Interviewer: The target is a polyketide synthase from Streptomycetaceae: MSTDSLTTLRGELATMSGDEAIVLIEDKVAELAAAVLHTSVDRIDRTSRLDLLGIDSLMFLELSTALHRHLGCDIPTLELMGAAHLPDIAKRALHRIQRPGSPDPTTTVAVPERSEHA

The starting nanobody, numbered sequentially along its chain, is: QVQLVETGGGLVQAGGSLRLSCVASGGISSFYRMGWFRQAPGKERDFVAGIYKRGGSTYYQDSVKGRFTISRDNAKNTVYLQMNSLKPEDTAVYYCKAEGTVLGSPPEFYEVWGRGTLVTVSS

Computed backbone of the complex, before any changes:
């Protein structure tokens, strides 16, 4: 179940240094992005903007859904589209995972997004 | 049906070493990460070490750094945990975990757990 998986992930992150935790989350985000793009994670230029990697609007929605489902973080599609690169997304994701419910710096007026029933 | 089988557990004196193996078998999609967790009696399952298929990135719980080494043979879908300088507090059932994907629209991500192997470290 995704709840047990999220508990495991949070426990895993709690046993690491902050530097290692951010690298782990970036690796997980890269795997999700590669899966959305139907490509190998090796082919992801992590310094490139996600739209330049070929992620379109539907794929950003898929990525947002995957981040919620597998990392337990709610990053709106518009925020993902505006992110600089994968490391930026990883920092945003880790912040939400470690502080569920905390205000995010990007919480100014956001359009509510339809979410898949989990 | 993917199955993970751990081997290599046993009884060892403090300061000793053991090598755990985990073999993945069955109708396997692509695993992108494998790792080890452990559960001591009366405690929650705790992360030990993980390794990514590509690039070989490794991650360790702070308490095992420098003592444990995770490695992987991708051709055999096998992950190893070399445990050196064992301490009584390392006593636990050690579980292998694999994380994989099934491509689709949207893609699906899943976890598989092994049944565990007991490690007992006597003082």
């Amino acid at each position: 179940m995704s709840t047990d998986s999220l508990t495991t992930l949070r426990g895993e992150l709690a046993t690491m240094s902050g530097d290692e935790a951010i690298v782990l989350i970036e690796d997980k985000v890269a795997e999700l992005a590669a899966a959305v793009l139907h490509t190998s994670v090796d082919r992801i230029d992590r310094t490139s903007r996600l739209d330049l990697l070929g992620i379109d609007s539907l794929m950003f929605l898929e990525l947002s859904t995957a981040l919620h489902r597998h990392l337990g973080c709610d990053i709106p599609t518009l925020e993902l589209m505006g992110a600089a690169h994968l490391p930026d997304i990883a920092k945003r994701a880790l912040h939400r995972i470690q502080r569920p419910g905390s205000p995010d710096p990007t919480t100014t007026v956001a359009v509510p997004e339809r979410s898949e029933h989990a | 049906q993917v199955q993970l089988v751990e081997t290599g557990g046993g009884l060892v004196q403090a300061g000793g070493s053991l090598r755990l193996s985990c073999v993945a078998s069955g109708g396997i999609s692509s695993f992108y990460r494998m790792g080890w967790f452990r559960q001591a009696p009366g405690k929650e399952r705790d992360f030990v070490a993980g390794i990514y298929k590509r690039g070989g990135s490794t991650y360790y719980q702070d308490s095992v750094k420098g003592r444990f080494t995770i490695s992987r043979d991708n051709a055999k879908n096998t992950v190893y945990l070399q445990m050196n300088s064992l301490k009584p507090e390392d006593t636990a059932v050690y579980y292998c975990k694999a994380e994989g994907t099934v491509l689709g629209s949207p893609p699906e991500f899943y976890e598989v757990w092994g049944r565990g192997t007991l490690v007992t470290v006597s003082s």

Designer: Every structure and binding effect here is computed, not measured.

Interviewer: How does Thr101Val, in CDR3, compare with the starting design?

Designer: It falls short in predicted affinity. The binder's Thr101 has no steady contact, and valine only grazes target Glu31 and Ala35. Those contacts don't explain the drop. The start remains the baseline.

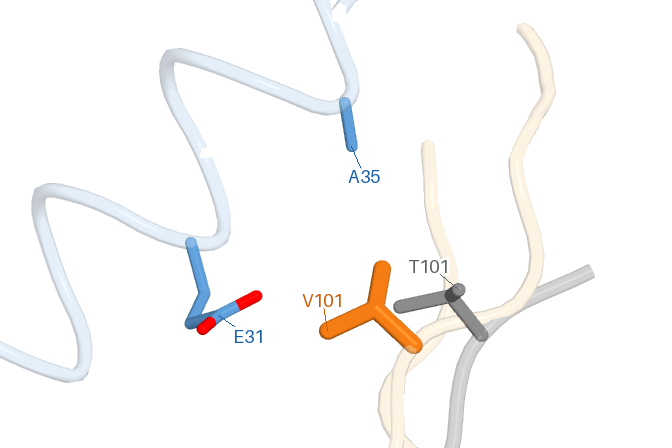
Thr101Val near target Glu31 and Ala35, with the old side chain gray, the new one orange and target residues blue. In every panel, a dashed line is a polar contact in that particular model; the description keeps to bonds found in a majority of the models.

Interviewer: Would you expect Arg33Leu in CDR1 with Phe109Leu in CDR3 to help?

Designer: No, they should hinder engagement. Leucine at 33 gives up a salt bridge to target Glu12. Leucine at 109 keeps target Leu32 and His70, adding a backbone hydrogen bond to the latter, but leaves Ala35. The lost bridge may be the cost, though neither substitution is isolated.

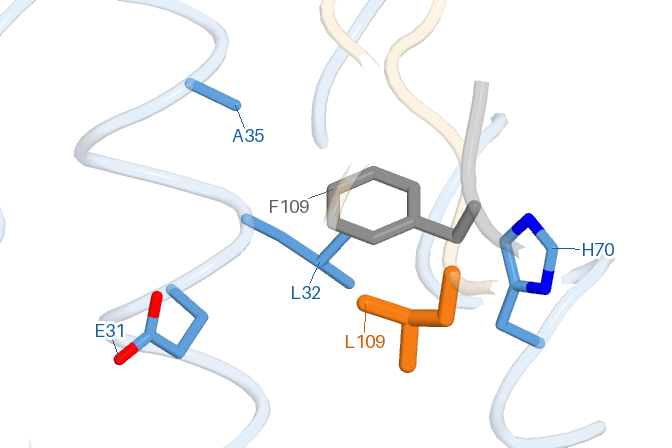
Phe109Leu with target Glu31, Leu32, Ala35 and His70.

Interviewer: Does Arg33Asn with Phe109Tyr make a weaker or stronger partner?

Designer: Much weaker, the prediction suggests, with no reliable binding position. Asparagine cannot form the salt bridge to target Glu12, and tyrosine brings a hydroxyl to a ring lying against target Leu32, Ala35 and His70. Either could be responsible.

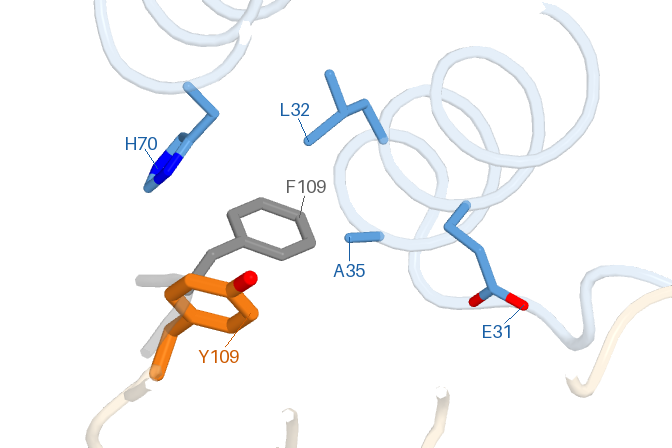
Phe109Tyr laid onto the baseline pose, near target Leu32, Ala35 and His70.

Interviewer: How does Arg54Thr in CDR2 with Glu108Phe in CDR3 compare?

Designer: It falls far short in predicted affinity, and its placement is uncertain. The binder's Arg54 rests on target Val41 and pairs with Asp42, while its Glu108 only brushes target Arg69. Both substitutions remove a charge that complements its neighbour, which may explain the loss.

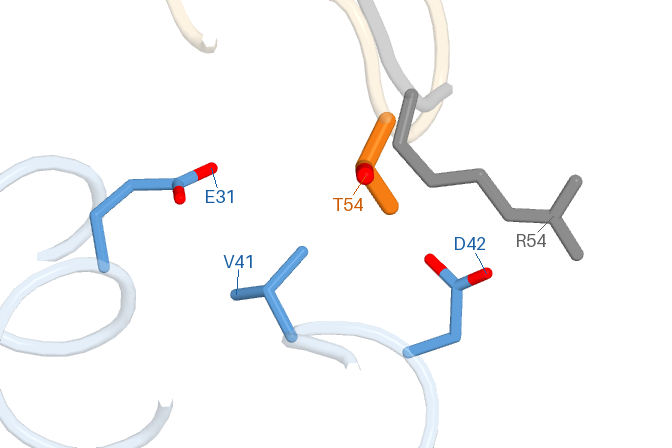
Arg54Thr laid onto the baseline pose, near target Glu31, Val41 and Asp42.

Interviewer: Should Arg33Ser alone help?

Designer: No, it should badly hinder engagement, leaving no dependable pose. Serine would relieve the like-charge encounter with target Lys28, but it forfeits the bridge to Glu12. I infer that arginine's reach and charge are worth more than that relief.

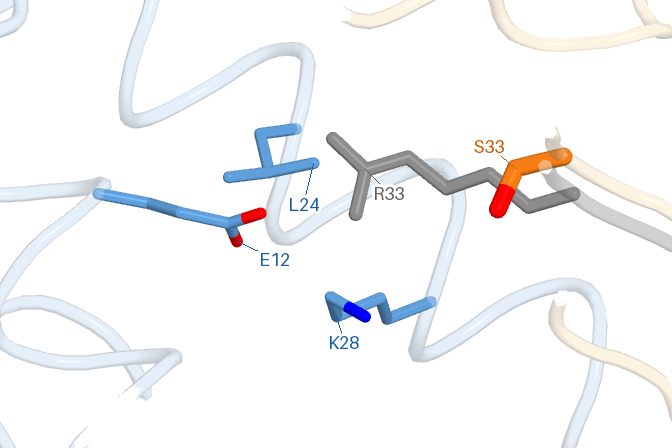
Arg33Ser with target Glu12, Leu24 and Lys28.

Interviewer: Is Pro107Leu, in CDR3, weaker or stronger?

Designer: Far weaker in the prediction, with no settled placement. The proline sits against target Ala35 and Val36. Leucine is also nonpolar, so the trouble may be its bulk or the loss of proline's restraint on the loop.

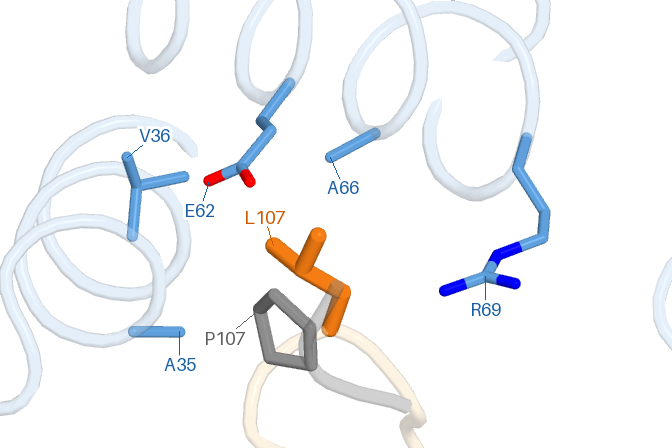
Pro107Leu with target Ala35, Val36, Glu62, Ala66 and Arg69.

Interviewer: How does Tyr32Gln in CDR1, with Tyr52Leu and Tyr59Phe in CDR2, compare?

Designer: It outperforms the baseline in predicted affinity, and all three carry forward. The binder's Gln32 still contacts target Glu31, and its Leu52 keeps Asp27 but leaves Leu24. Its Phe59 loses the hydrogen bond to target Asp27 but extends from Val23 and Leu24 to Met16 and Glu20, a largely nonpolar patch that plausibly suits a plain ring.

Elsewhere, binder Arg33 trades target Glu12 for Asp27, binder Thr101 gains a hydrogen bond to Glu31, and binder Asp62 loses its backbone bond to Thr15. No single substitution can take the credit.

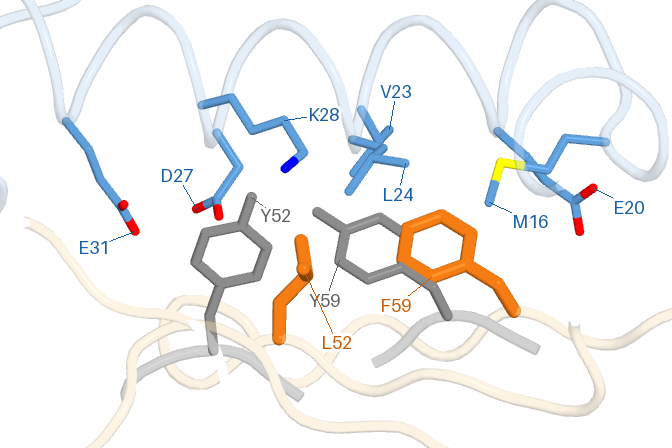
Tyr59Phe and Tyr52Leu with target Met16, Glu20, Val23, Leu24 and Asp27.

Interviewer: Would you expect Leu52Ile with Glu99Ile in CDR3 to help?

Designer: No, they should greatly hinder engagement, and no convincing pose emerges. Replacing the binder's Glu99 removes its salt bridge to target Lys28. Isoleucine at 52 branches nearer the backbone than leucine and may fit differently against target Asp27. Their effects can't be separated.

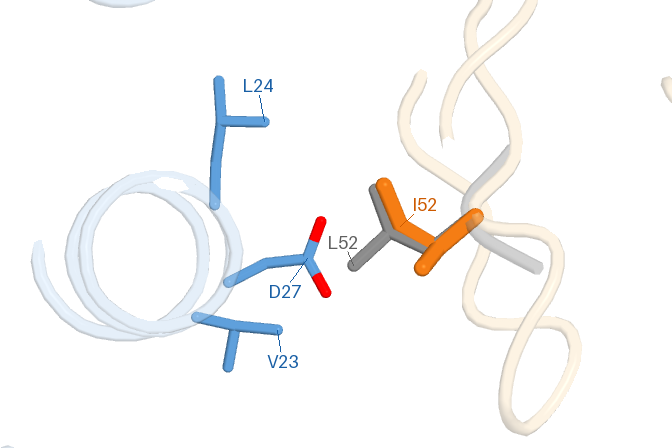
Leu52Ile laid onto the baseline pose, near target Val23, Leu24 and Asp27.

Interviewer: Is Phe109Asp weaker or stronger?

Designer: Much weaker, by prediction. In this baseline the phenylalanine nestles against target Lys28, Leu32 and His70, with a backbone hydrogen bond to His70. Aspartate holds no steady contact, and the binder's neighbouring Pro107 and Glu108 lose target Val36 and His70, respectively. The site seems to need nonpolar bulk, despite the nearby lysine.

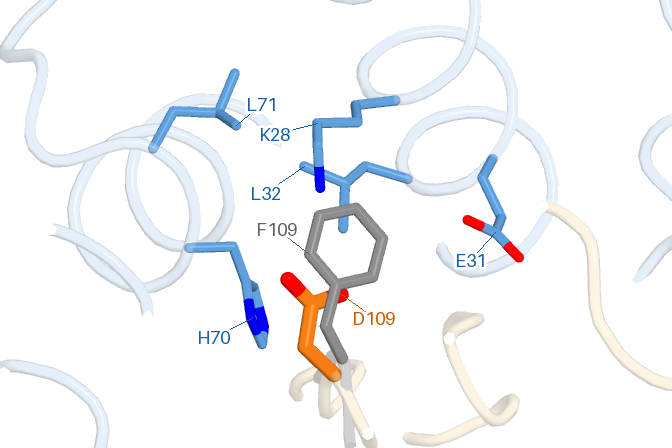
Phe109Asp with target Lys28, Leu32, His70 and Leu71.

Interviewer: How does the combination of Arg33Tyr, Arg54Lys and Pro107Val compare?

Designer: Its predicted affinity is far below the baseline's, with no trustworthy pose. Tyrosine cannot replace the salt bridges binder Arg33 now makes to target Asp27 and Glu31. Lysine keeps the charge at 54, beside target Val41 and Arg46, but changes the shape. Valine replaces a proline fitted against target Leu32, Ala35, Val36 and Ala66. Any of these could contribute.

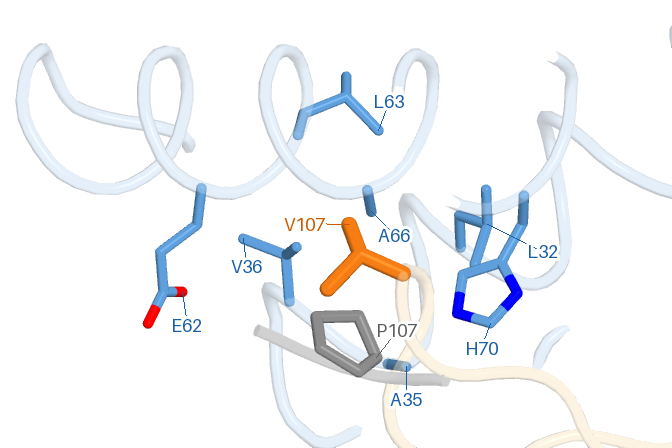
Pro107Val laid onto the baseline pose, near target Leu32, Ala35, Val36 and Ala66.

Interviewer: Should Leu52Val with Phe59Tyr help?

Designer: No, engagement should suffer greatly. The shorter valine only skims target Asp27 and Glu31. Tyrosine regains its hydrogen bond to Asp27 but withdraws from Met16 and Glu20, and binder Arg33 loses its bridge to Asp27. Perhaps the hydroxyl competes with the arginine for that carboxylate, though the valine may matter too.

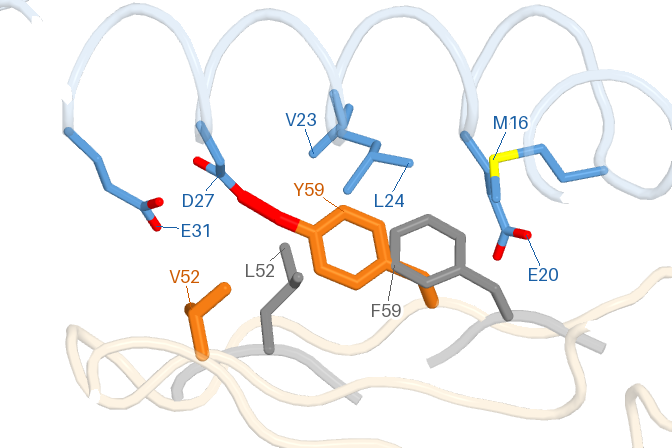
Phe59Tyr and Leu52Val with target Met16, Glu20, Val23, Leu24, Asp27 and Glu31.

Interviewer: Is Arg54Tyr with Phe59Leu weaker or stronger?

Designer: Far weaker in the model, and the binder sits differently. Tyrosine at 54 finds no lasting contact, where arginine touched target Val41. Leucine at 59 ends up on target Leu61 and Thr77, away from the Met16 patch. One or both original side chains presumably help hold the baseline orientation.

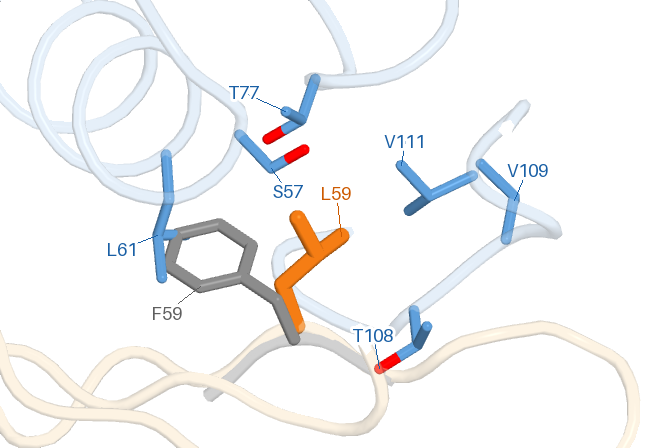
Phe59Leu with the baseline binder laid onto the new pose, near target Ser57, Leu61 and Thr77.

Interviewer: How does Phe109Leu alone compare?

Designer: It far outperforms the baseline in predicted affinity and takes its place. Leucine keeps the same target partners, Lys28, Leu32 and His70, and the backbone hydrogen bond. Elsewhere, binder Gln32 reaches target Val41, binder Arg54 rests on Arg46, and binder Thr101 adds a backbone bond to Glu31. Some contacts go, including binder Lys97's bridge to target Glu12.

The contacts don't fully explain so large a gain, but a smaller nonpolar side chain may let the loop settle better. The earlier loss with this substitution may reflect its companion, Arg33Leu, or the different baseline.

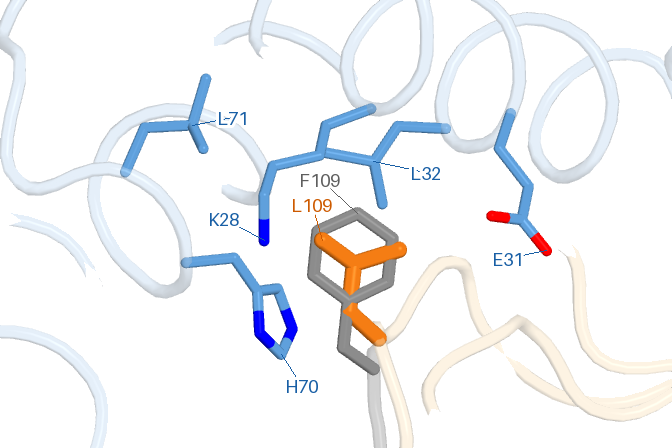
Phe109Leu with target Lys28, Leu32, His70 and Leu71.

Interviewer: Would you expect Arg54Lys with Leu109Gln to help?

Designer: No, they should severely hinder engagement, and the placement becomes unreliable. Lysine may not reproduce arginine's salt bridge to target Asp42 and its contact with Arg46. Glutamine puts a polar amide against target Leu32, which probably suits it poorly, though this candidate doesn't isolate that.

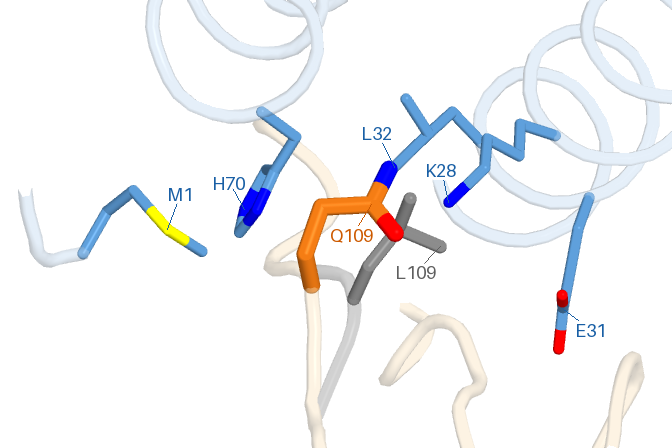
Leu109Gln laid onto the baseline pose, near target Lys28, Leu32 and His70.

Interviewer: Is Ser57Thr in CDR2 with Thr101Val weaker or stronger?

Designer: Stronger, the prediction indicates, so both join the baseline. Position 57 only grazes target Val23 either way. Valine at 101 still lies against target Glu31 but gives up the hydrogen bonds and the Ala35 contact. Meanwhile binder Lys97 regains its bridge to target Glu12, and binder Leu103 and Pro106 pick up Ala35 and Glu62, respectively.

The benefit may be indirect. Thr101Val alone hurt the starting design, so either its surroundings matter or Ser57Thr supplies the gain.

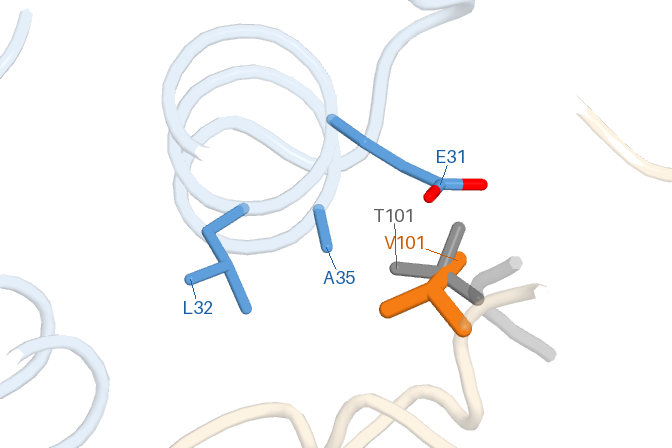
Thr101Val with target Glu31, Leu32 and Ala35.

Interviewer: How do Glu99Leu, Leu109Asp and Glu111Gln, all in CDR3, compare?

Designer: Together they fall far short in predicted affinity, with no credible pose. The first removes the bridge to target Lys28, the second puts a charge against target Leu32, and the third neutralizes a residue touching target Ser5. Aspartate at 109 was damaging alone earlier, so it may be enough to explain this.

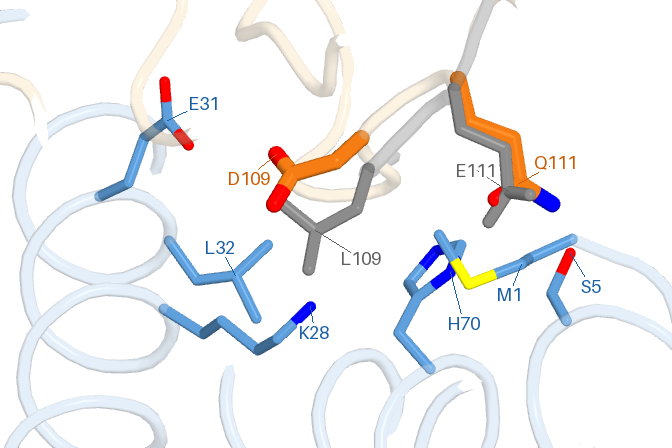
Leu109Asp and Glu111Gln laid onto the baseline pose, near target Ser5, Lys28, Leu32 and His70.

Interviewer: Should Lys97Arg, Gly100Phe and Leu109Lys, also in CDR3, help?

Designer: No, they should strongly hinder engagement. Arginine keeps the bridge to target Glu12 but comes near the like charge of Lys28. Phenylalanine, like the glycine, only brushes target Glu31. Lysine at 109 abandons target Lys28, Leu32 and His70 and just grazes Met1, while binder Glu99 ends up near acidic Glu12 and Glu31 on the target. I suspect the lost leucine packing most, but it isn't isolated.

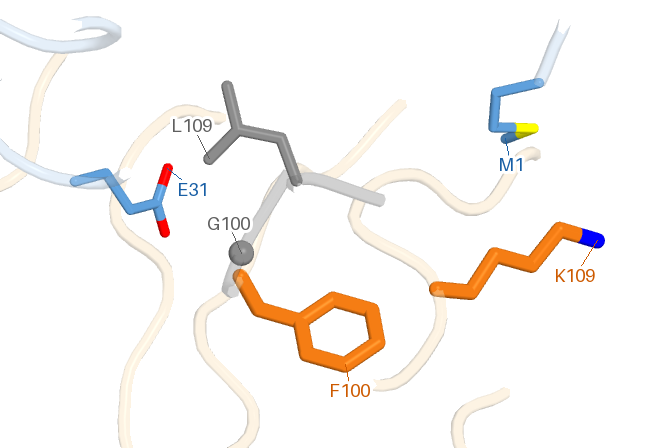
Leu109Lys and Gly100Phe with the baseline binder laid onto the new pose, near target Met1 and Glu31.

Interviewer: Which design comes out best overall?

Designer: The one carrying Tyr32Gln, Tyr52Leu, Ser57Thr, Tyr59Phe, Thr101Val and Phe109Leu. It is predicted to bind far better than the start, with a confidently modelled interface.

Its sequence is: QVQLVETGGGLVQAGGSLRLSCVASGGISSFQRMGWFRQAPGKERDFVAGILKRGGTTFYQDSVKGRFTISRDNAKNTVYLQMNSLKPEDTAVYYCKAEGVVLGSPPELYEVWGRGTLVTVSS

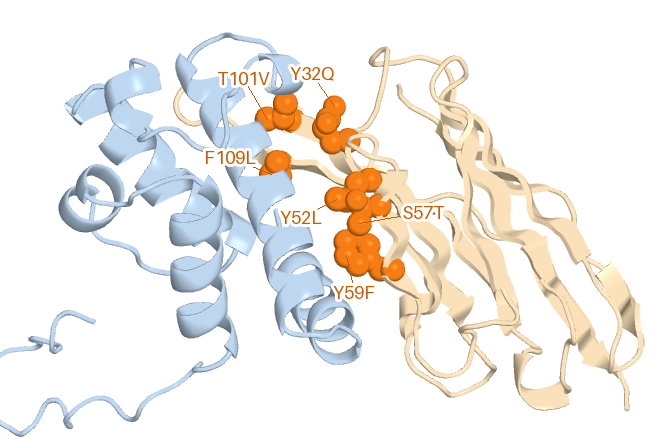
The final complex, with the target pale blue, the binder pale orange and side chains that differ from the start as orange spheres.

Interviewer: What does this target want from a binder?

Designer: The predictions favor nonpolar packing alongside well-placed charges on a mostly helical surface. Single substitutions give the clearest evidence: leucine at binder position 109 against target Lys28, Leu32 and His70; proline at 107 against Leu32, Ala35 and Val36; and arginine at 33, reaching Asp27 and Glu31.

With less certainty, they favor binder Phe59 on target Met16, Glu20 and Leu24, binder Leu52 against Asp27, and arginine at 54 near Arg46, despite the like charge. The best design also pairs binder Lys97, Glu99 and Glu108 with target Glu12, Lys28 and Arg69, respectively, while its framework Phe37, Phe47 and Trp113 cover the target's stretch from Thr8 to Met16.

In the binder, the predictions argue against polar or charged side chains at 109, replacing Arg33 or Pro107 and, more tentatively, removing Glu99's charge or putting isoleucine or valine at 52. They also favor judging a substitution in context, since the same one can appear in both a loss and a gain.